# Editing a minibinder against Rv2468c

The target was the uncharacterized protein Rv2468c from Mycobacterium tuberculosis.

Target sequence: MTHRSSRLEVGPVARGDVATIEHAELPPGWVLTTSGRISGVTEPGELSVHYPFPIADLVALDDALTYSSRACQVRFAIYLGDLGRDTAARAREILGKVPTPDNAVLLAVSPNQCAIEVVYGSQVRGRGAESAAPLGVAAASSAFEQGELVDGLISAIRVLSAGIAPG

Starting binder sequence: NEEELYEIEVYEKEGKKIAKIKPKDPEEAKKKKISKKEKEELFKEANEIAEELLKEYGKVDLPMHAEDDGFIISFIFSN

This is the structural model for those sequences.
Amino acid sequence: MTHRSSRLEVGPVARGDVATIEHAELPPGWVLTTSGRISGVTEPGELSVHYPFPIADLVALDDALTYSSRACQVRFAIYLGDLGRDTAARAREILGKVPTPDNAVLLAVSPNQCAIEVVYGSQVRGRGAESAAPLGVAAASSAFEQGELVDGLISAIRVLSAGIAPG
Amino acid sequence: NEEELYEIEVYEKEGKKIAKIKPKDPEEAKKKKISKKEKEELFKEANEIAEELLKEYGKVDLPMHAEDDGFIISFIFSN
């Protein structure tokens, strides 16, 4: 057991000095270019909606939405597209257009904005949705960072479904 | 088997072009339940229609939601 000496963490890598570079904390999906510019677009290009989706992916989305909605007795919905400046407000507006919006859960995703919103109606509140929503967002975000848009959507729906009690 | 349970409706609303998968007869679609093969053919047709529409429009948004008797996806095209 090496004494928690910081010598190795300092010697090989950190002498260029990770801790003393004082900046260069970058959000996931951002990169510092050699000119010193920070680009926030490396991930959006990979997470952009690529139309058309493979048919197998559409079938998998269909299966996940249908099965999860039956399991929880709520209507699951997904929106892929621009969410505007106030993404939370836009997501709630879109939820209002889903059939039976009071008993619906919407996963709204804008790959171009790197935005993920989970919103739900009043009949879903108190059935575990409050705890499930951040877990669903995390599942989607983790997959999106790997460039897996459809898998992320499906994983998020499944995580949400697992955390929401049937009515 | 020549009668399909679903169709794709194409229409305009609020300056946007919409292609929407919907049941031809909701009660019959609820009873008969679309097969996976028929669903795959439906999605293939929807993709072909949307590909043609993307020649005119620069953006596509995809609202999707579960129905009691199936799955609904729409393609909303705008500039």
């Amino acid at each position: 057991m090496t004494h928690r000496s910081s010598r190795l963490e300092v010697g090989p890598v950190a002498r260029g000095d990770v801790a003393t570079i004082e900046h260069a904390e970058l959000p996931p999906g951002w990169v510092l270019t050699t000119s010193g510019r920070i680009s926030g677009v490396t991930e959006p290009g990979e997470l952009s909606v690529h139309y058309p989706f493979p048919i197998a992916d559409l079938v998998a989305l269909d299966d996940a939405l249908t099965y999860s909605s039956r399991a929880c007795q709520v209507r699951f919905a997904i929106y892929l597209g621009d969410l505007g400046r106030d993404t939370a407000a836009r997501a709630r507006e879109i939820l209002g257009k889903v059939p039976t919006p009071d008993n619906a859960v919407l996963l709204a995703v804008s790959p171009n904005q790197c935005a993920i919103e989970v919103v739900y109606g009043s009949q879903v509140r108190g059935r575990g949705a409050e705890s499930a929503a951040p877990l669903g967002v995390a599942a989607a975000s983790s997959a999106f960072e790997q460039g897996e848009l459809v898998d992320g959507l499906i994983s998020a729906i499944r995580v949400l479904s697992a955390g929401i009690a049937p009515g | 088997n020549e009668e399909e349970l679903y169709e794709i409706e194409v229409y305009e609303k609020e300056g946007k072009k919409i292609a929407k998968i919907k049941p031809k007869d909701p009660e019959e679609a609820k009873k008969k339940k679309i097969s996976k093969k028929e669903k795959e053919e439906l999605f293939k047709e929807a993709n072909e229609i949307a590909e043609e529409l993307l020649k005119e429009y620069g953006k596509v948004d995809l609202p999707m939601h579960a129905e009691d008797d199936g799955f609904i996806i729409s393609f909303i095209f705008s500039n």

All structures and binding outcomes described here were computed, and none was measured.

## K20R/K36R/H65P

The K20R/K36R/H65P mutant came out far behind the starting design in the prediction. Binder His65 had rested against target Arg75, Ala77 and Pro99, whereas proline kept only Ala77. Binder Arg36 gained a salt bridge to target Asp63, and Arg20 made no lasting contact. The pose shifted, separating binder Lys59 from target Asp82 and binder Asp61 from target Tyr79. No single edit could be blamed.

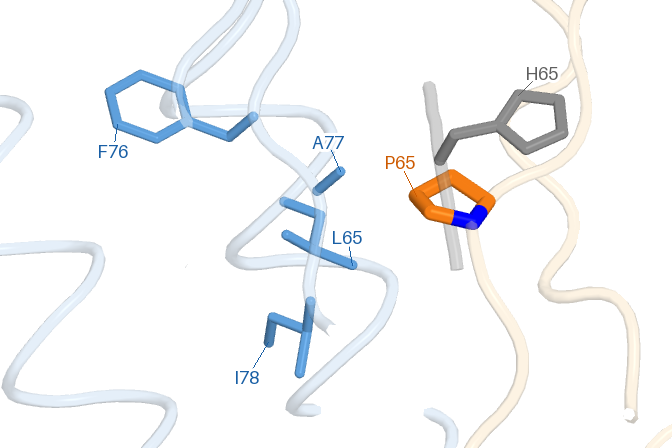
H65P is shown near target Phe76 and Ala77, with the old binder overlaid on the new pose, the old side chain gray, the new one orange and target residues blue. Each close-up shows one of several predicted models, with close polar atoms joined by dashes; some don't hold up in repeat predictions, and the text doesn't count them.

## E40F/F43I/L62W/A66Q

By the model, E40F/F43I/L62W/A66Q was much less likely to bind than the start. Binder Trp62 reached further than leucine, adding target Tyr51, Leu58 and Leu61. Target Ile55 still touched binder position 40 but lost position 43, and binder Gln66 lacked alanine's backbone hydrogen bond to target Phe76. The extra hydrophobic contact may not have made up for weaker strand pairing.

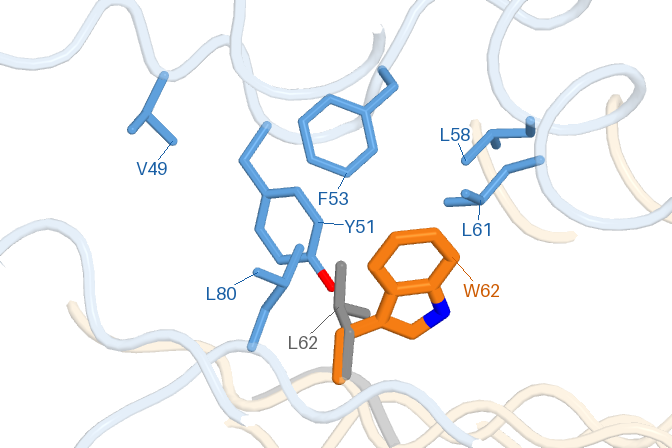
L62W is shown among target Tyr51, Phe53, Leu58, Leu61 and Leu80.

## A66H

A66H alone fell behind the start in the prediction. Ala66, on the binder's third strand, had packed against target Leu65. Histidine added target Thr66 and Ser69, but the backbone bond to Phe76 disappeared, as did the contacts of binder His65 and Glu67 with target Arg75. A small side chain here probably lets the two strands lie close together.

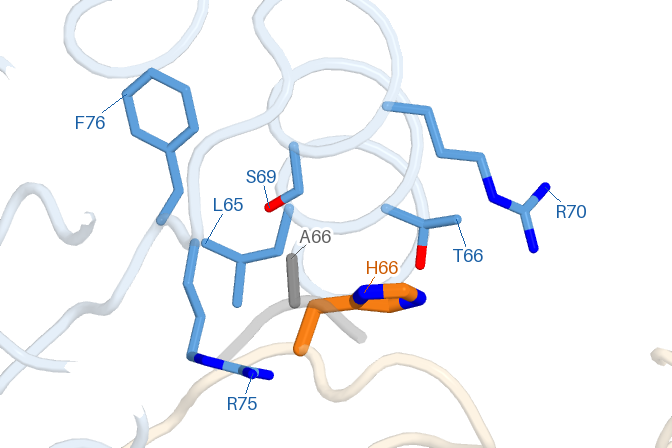
A66H appears beside target Leu65, Thr66, Ser69 and Phe76.

## L62Y

With L62Y, the binder was less likely to bind than the start, by the model. Tyrosine kept leucine's packing against target Phe53 and Leu80 and its backbone bond to Leu80, while adding Val49 and Tyr51. These contacts did not explain the setback, though a bulky aromatic ring may fit this site poorly.

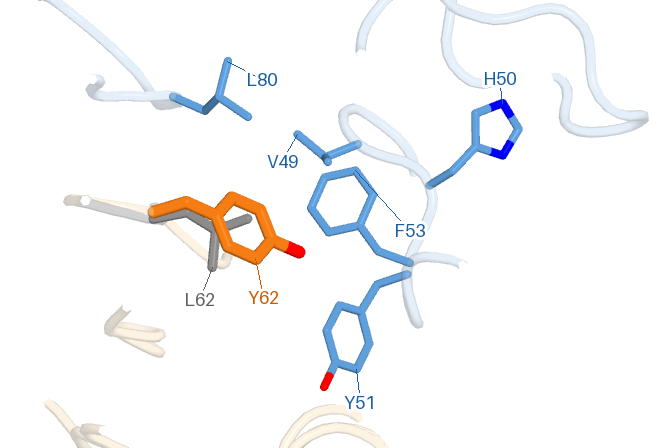
L62Y is drawn with target Val49, Tyr51, Phe53 and Leu80.

## K36Y/V60M/L62M

K36Y/V60M/L62M finished about level in the prediction, so the start remained the running best. Flexible Met62 preserved the contacts of the binder's leucine. Binder Tyr36 met target Val59, and binder Met60 settled against target Tyr51 and Pro52. Losses elsewhere, including the hydrogen bond from binder Asn47 to target Tyr51, may have cancelled these gains.

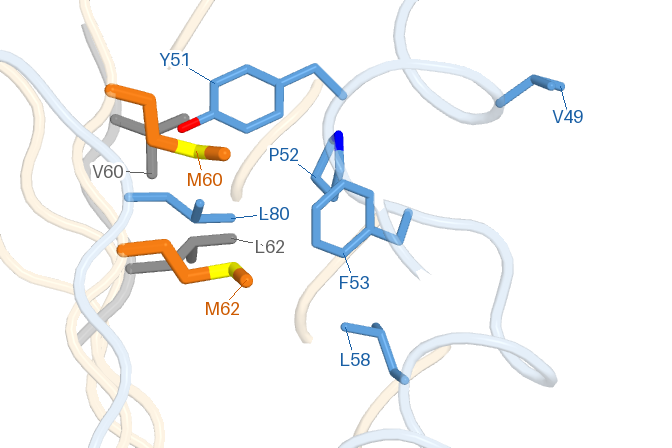
L62M and V60M are shown near target Tyr51, Pro52, Phe53 and Leu80.

## K39Y/A46L/F71R/I73M

The prediction put K39Y/A46L/F71R/I73M far behind the start. The mutant could not be placed reliably, so its contacts were unknown. Binder Lys39 had formed a salt bridge with target Asp62, against which binder Phe71 also packed, while binder Ala46 and Ile73 had little or no contact. Disturbing the partners of Asp62 was one possible cause.

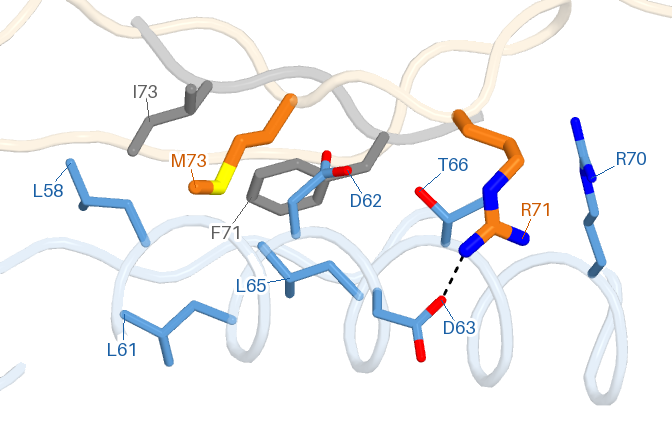
F71R and I73M are shown near target Asp62 and Leu65, with the old binder overlaid on the new pose.

## F43I/N47D/H65F/F71I

F43I/N47D/H65F/F71I made binding far less likely than for the start, by the model. No trustworthy pose emerged. All four original residues had touched the target: binder Phe43, for example, covered target Ile55, Leu58 and Val59, and binder Asn47 hydrogen-bonded to target Tyr51 and the Phe53 backbone. Aspartate lacks asparagine's hydrogen-bond donor, which may have contributed.

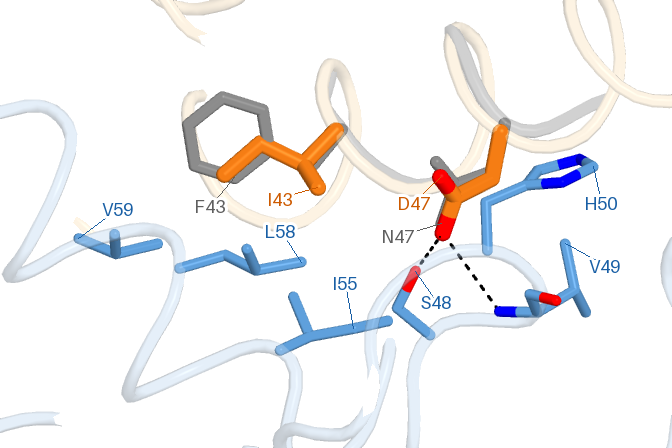
N47D and F43I appear near target His50, Ile55 and Leu58, with the old binder superimposed on the new pose.

## A50W/E51L/M64Y

The A50W/E51L/M64Y mutant trailed the start by a wide margin in the prediction. Its placement was too uncertain to interpret. Binder Ala50 had lain against target Tyr51, and binder Met64 against target Ile78 and Leu80, while binder Glu51 had no stable partner. Large rings at two contact positions might have crowded the interface.

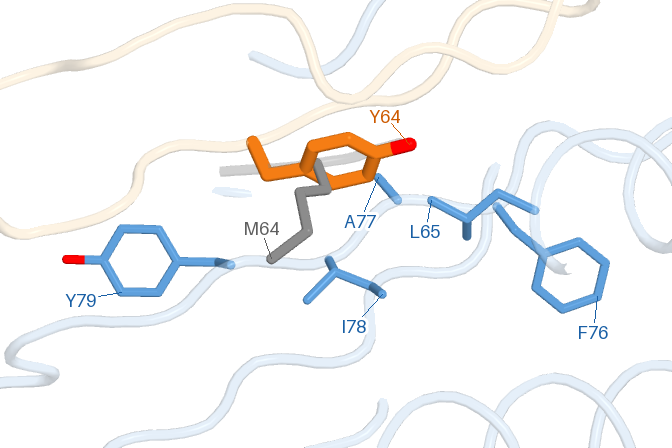
M64Y is shown near target Leu65, Phe76 and Ile78, with the old binder overlaid on the new pose.

## E9V/K20R/P63L

E9V/K20R/P63L came out far ahead of the start in the prediction and became the running best. Binder positions 9 and 20 had no persistent target contact before or after. On the third strand, Pro63 had only grazed target Ile78 and Tyr79, whereas leucine packed against Tyr79. Leucine also restores a backbone NH and suits a strand better than proline, making P63L the likeliest contributor, although it was not tested alone.

The pose shifted as well. Binder Met64 now met target Asp62 and Leu65, binder His65 reached target Val98, and binder Asn47 lost its hydrogen bond to target Tyr51.

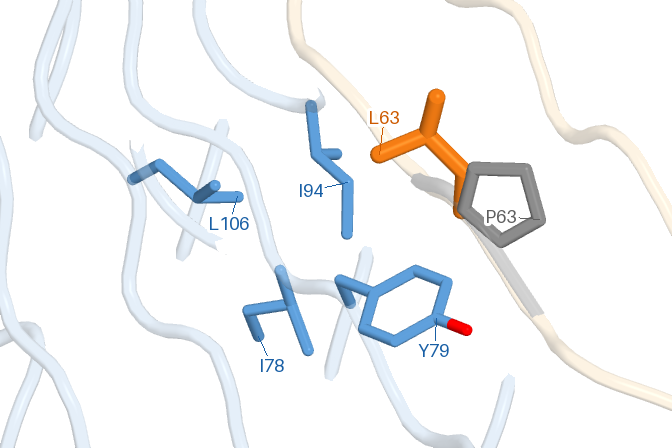
P63L is drawn with target Ile78, Tyr79, Ile94 and Leu106.

## H65F

Adding H65F left the binder about as likely to bind as the new running best, by the model, and the edit was not kept. Phenylalanine retained histidine's contacts with target Ala77, Val98 and Pro99 and added Arg75. Histidine's polar ring atoms therefore seemed dispensable.

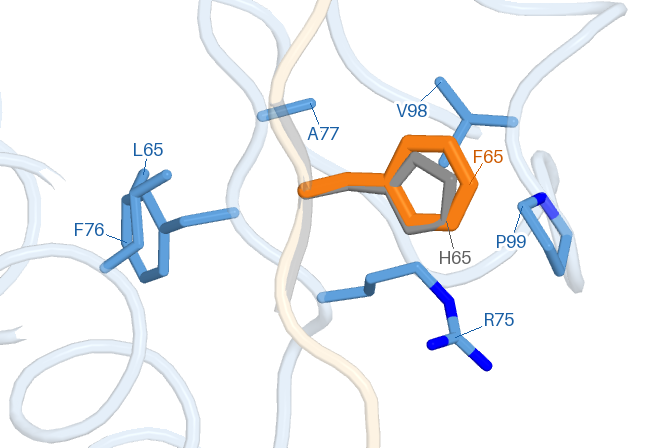
H65F appears beside target Arg75, Ala77, Val98 and Pro99.

## L62I/M64L/H65P

In the prediction, L62I/M64L/H65P landed far behind the running best. Binder positions 62 and 64 kept their backbone bonds to target Leu80 and Ile78, and Ile62 added target Tyr51. However, binder Leu64 no longer reached target Asp62, and binder Pro65 lost target Ala77 and Val98. Altered side-chain branching may have spoiled the fit, but the three effects could not be separated.

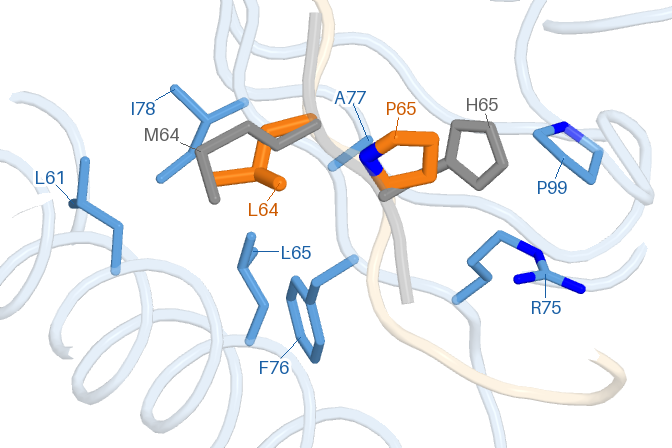
M64L and H65P are shown with target Leu61, Leu65, Ile78 and Pro99.

## I72S

I72S was less likely to bind than the running best, by the model. Neither residue at this fourth-strand position held a target contact, yet the pose moved and binder Phe43 lost target Ile55. A small polar side chain may have weakened the binder's own packing, affecting the interface indirectly.

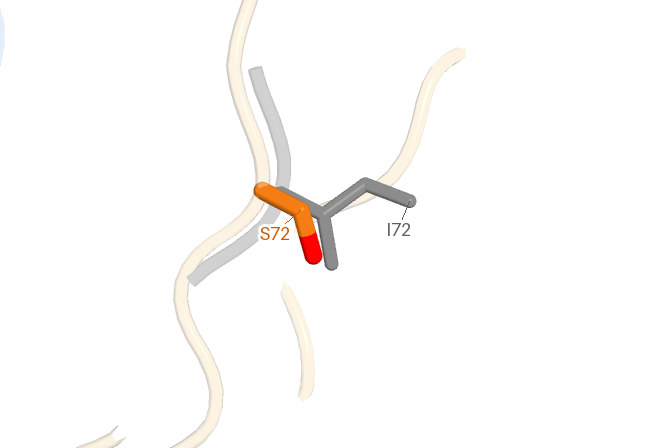
I72S is shown with the old binder overlaid on the new pose and no target residue near enough to draw.

## M64Y/H65V/I72T

The prediction placed M64Y/H65V/I72T behind the running best. Binder Tyr64 kept methionine's packing and hydrogen-bonded to target Asp62, while binder Val65 exchanged target Ala77 and Pro99 for Arg75. Binder Leu62 lost target Phe53. Thr72 stayed off the interface, but like serine it might have loosened the binder's fold.

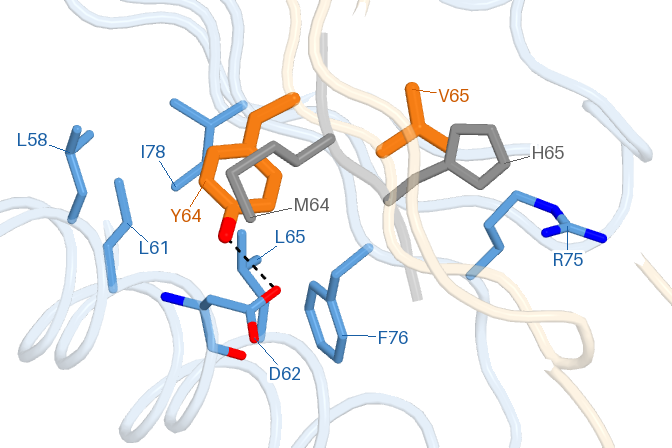
M64Y and H65V are drawn near target Leu61, Asp62, Leu65 and Arg75.

## H65V

On its own, H65V roughly tied with the running best in the prediction and was not carried forward. Valine touched target Arg75, Ala77 and Val98, giving up Pro99. This tolerance suggested that the previous setback involved M64Y, I72T or both.

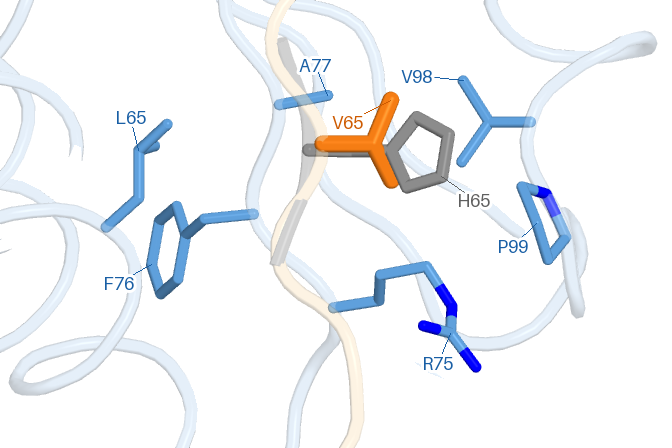
H65V is shown beside target Arg75, Ala77 and Val98.

## K36R/E40I/H65P/E67G

By the model, K36R/E40I/H65P/E67G was more likely to bind, and it replaced the running best. On the binder's second helix, Lys36 had only brushed target Val59, whereas arginine formed a salt bridge with target Asp63. Binder Leu63 also gained target Ile94.

The other edits reduced contact: Ile40 only skimmed target Ile55, Pro65 kept just target Pro99, and Gly67 gave up a salt bridge to target Arg75. K36R and H65P had both appeared in the first mutant, so their effects probably depended on the surrounding sequence.

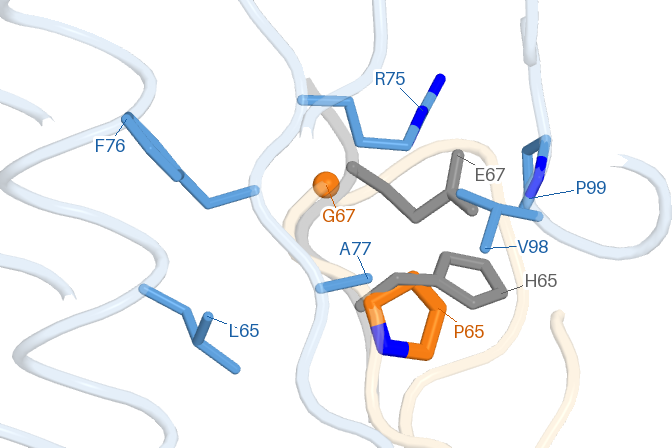
H65P and E67G appear near target Arg75, Ala77 and Pro99.

## G67E

The reversal G67E made little difference in the prediction, and the running best kept glycine. Glutamate did not recover its salt bridge to target Arg75 and instead sat near the similarly charged target Asp62. Glycine thus seemed unlikely to explain the preceding gain alone.

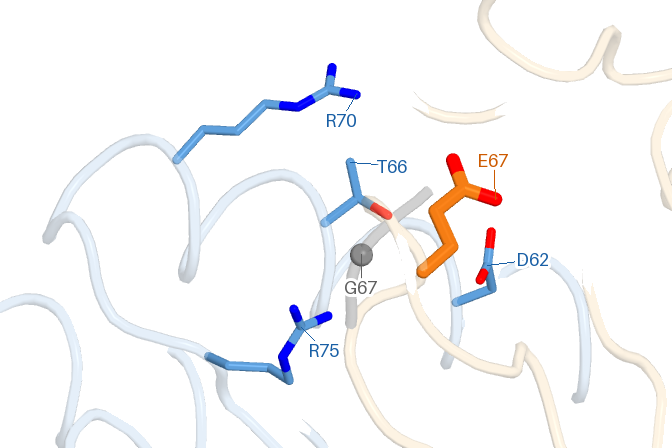
G67E is drawn with target Asp62, Arg70 and Arg75.

## A50V/P65F/A66L/G67E

A50V/P65F/A66L/G67E was about as likely to bind as the running best, by the model, and was not retained. Binder Val50 packed against target Pro52, and binder Phe65 spread across target Arg75, Ala77, Val98 and Pro99, while Glu67 made only glancing contact. Binder Leu66 lost the backbone bond to target Phe76, as glutamine and histidine had, perhaps offsetting the added packing.

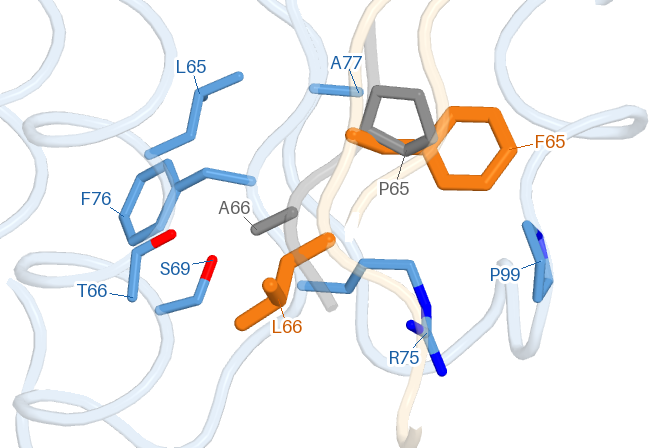
P65F and A66L are shown among target Thr66, Ser69, Arg75, Phe76 and Pro99.

## P65Q

P65Q edged slightly ahead in the prediction and became the running best. Where proline had touched target Pro99, glutamine lay against target Arg75 and Ala77 and hydrogen-bonded to Arg75. A neutral amide can accept a hydrogen bond from arginine, which may have helped. Binder Phe43 regained target Ile55, although binder Ala66 lost its backbone bond to Arg75.

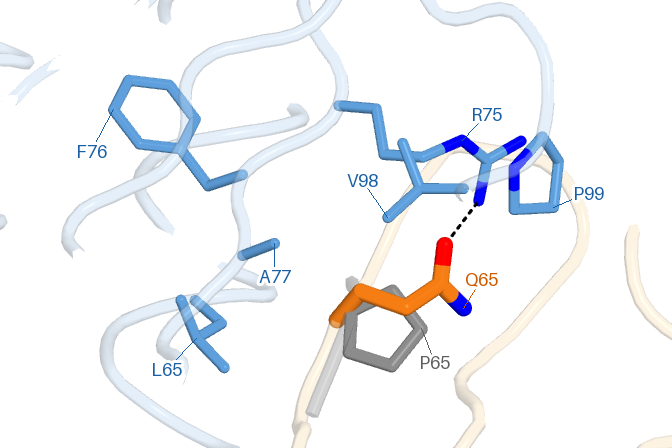
P65Q appears beside target Arg75, Ala77 and Pro99.

## The resulting design

The best design overall carried E9V/K20R/K36R/E40I/P63L/H65Q/E67G. It came out far ahead of the start in the prediction, with a confidently modelled interface.

Final binder sequence: NEEELYEIVVYEKEGKKIARIKPKDPEEAKKKKISRKEKIELFKEANEIAEELLKEYGKVDLLMQAGDDGFIISFIFSN

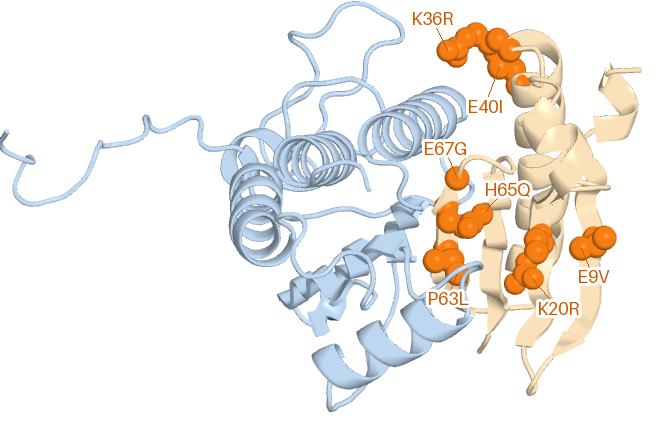
The whole final complex is shown with the target pale blue, the binder pale orange and side chains that differ from the start as orange spheres.

## What this target wants from a binder

The predictions favored a binder strand paired with the target's, with the backbones of binder positions 62, 64 and 66 bonded to target Leu80, Ile78 and Phe76. Along that strand they preferred leucine or perhaps methionine at 62, methionine at 64 and a small alanine at 66. Leucine at 63, facing target Tyr79 and Ile94, was part of the largest gain. Position 65 accepted varied side chains, with glutamine slightly ahead of proline.

On the binder's second helix, the favored design set Phe43 against hydrophobic target Ile55, Leu58 and Val59, and Asn47 against the target Phe53 backbone. Positively charged binder Arg36 and Lys39 met the acidic patch of target Asp62 and Asp63, where binder Phe71 also packed.

The predictions argued against large aromatic rings at binder position 62, bulk at 66 that broke strand pairing, and polar replacements for Ile72. Changing several established contact residues together often fared badly, and added contacts alone did not reliably improve predicted binding.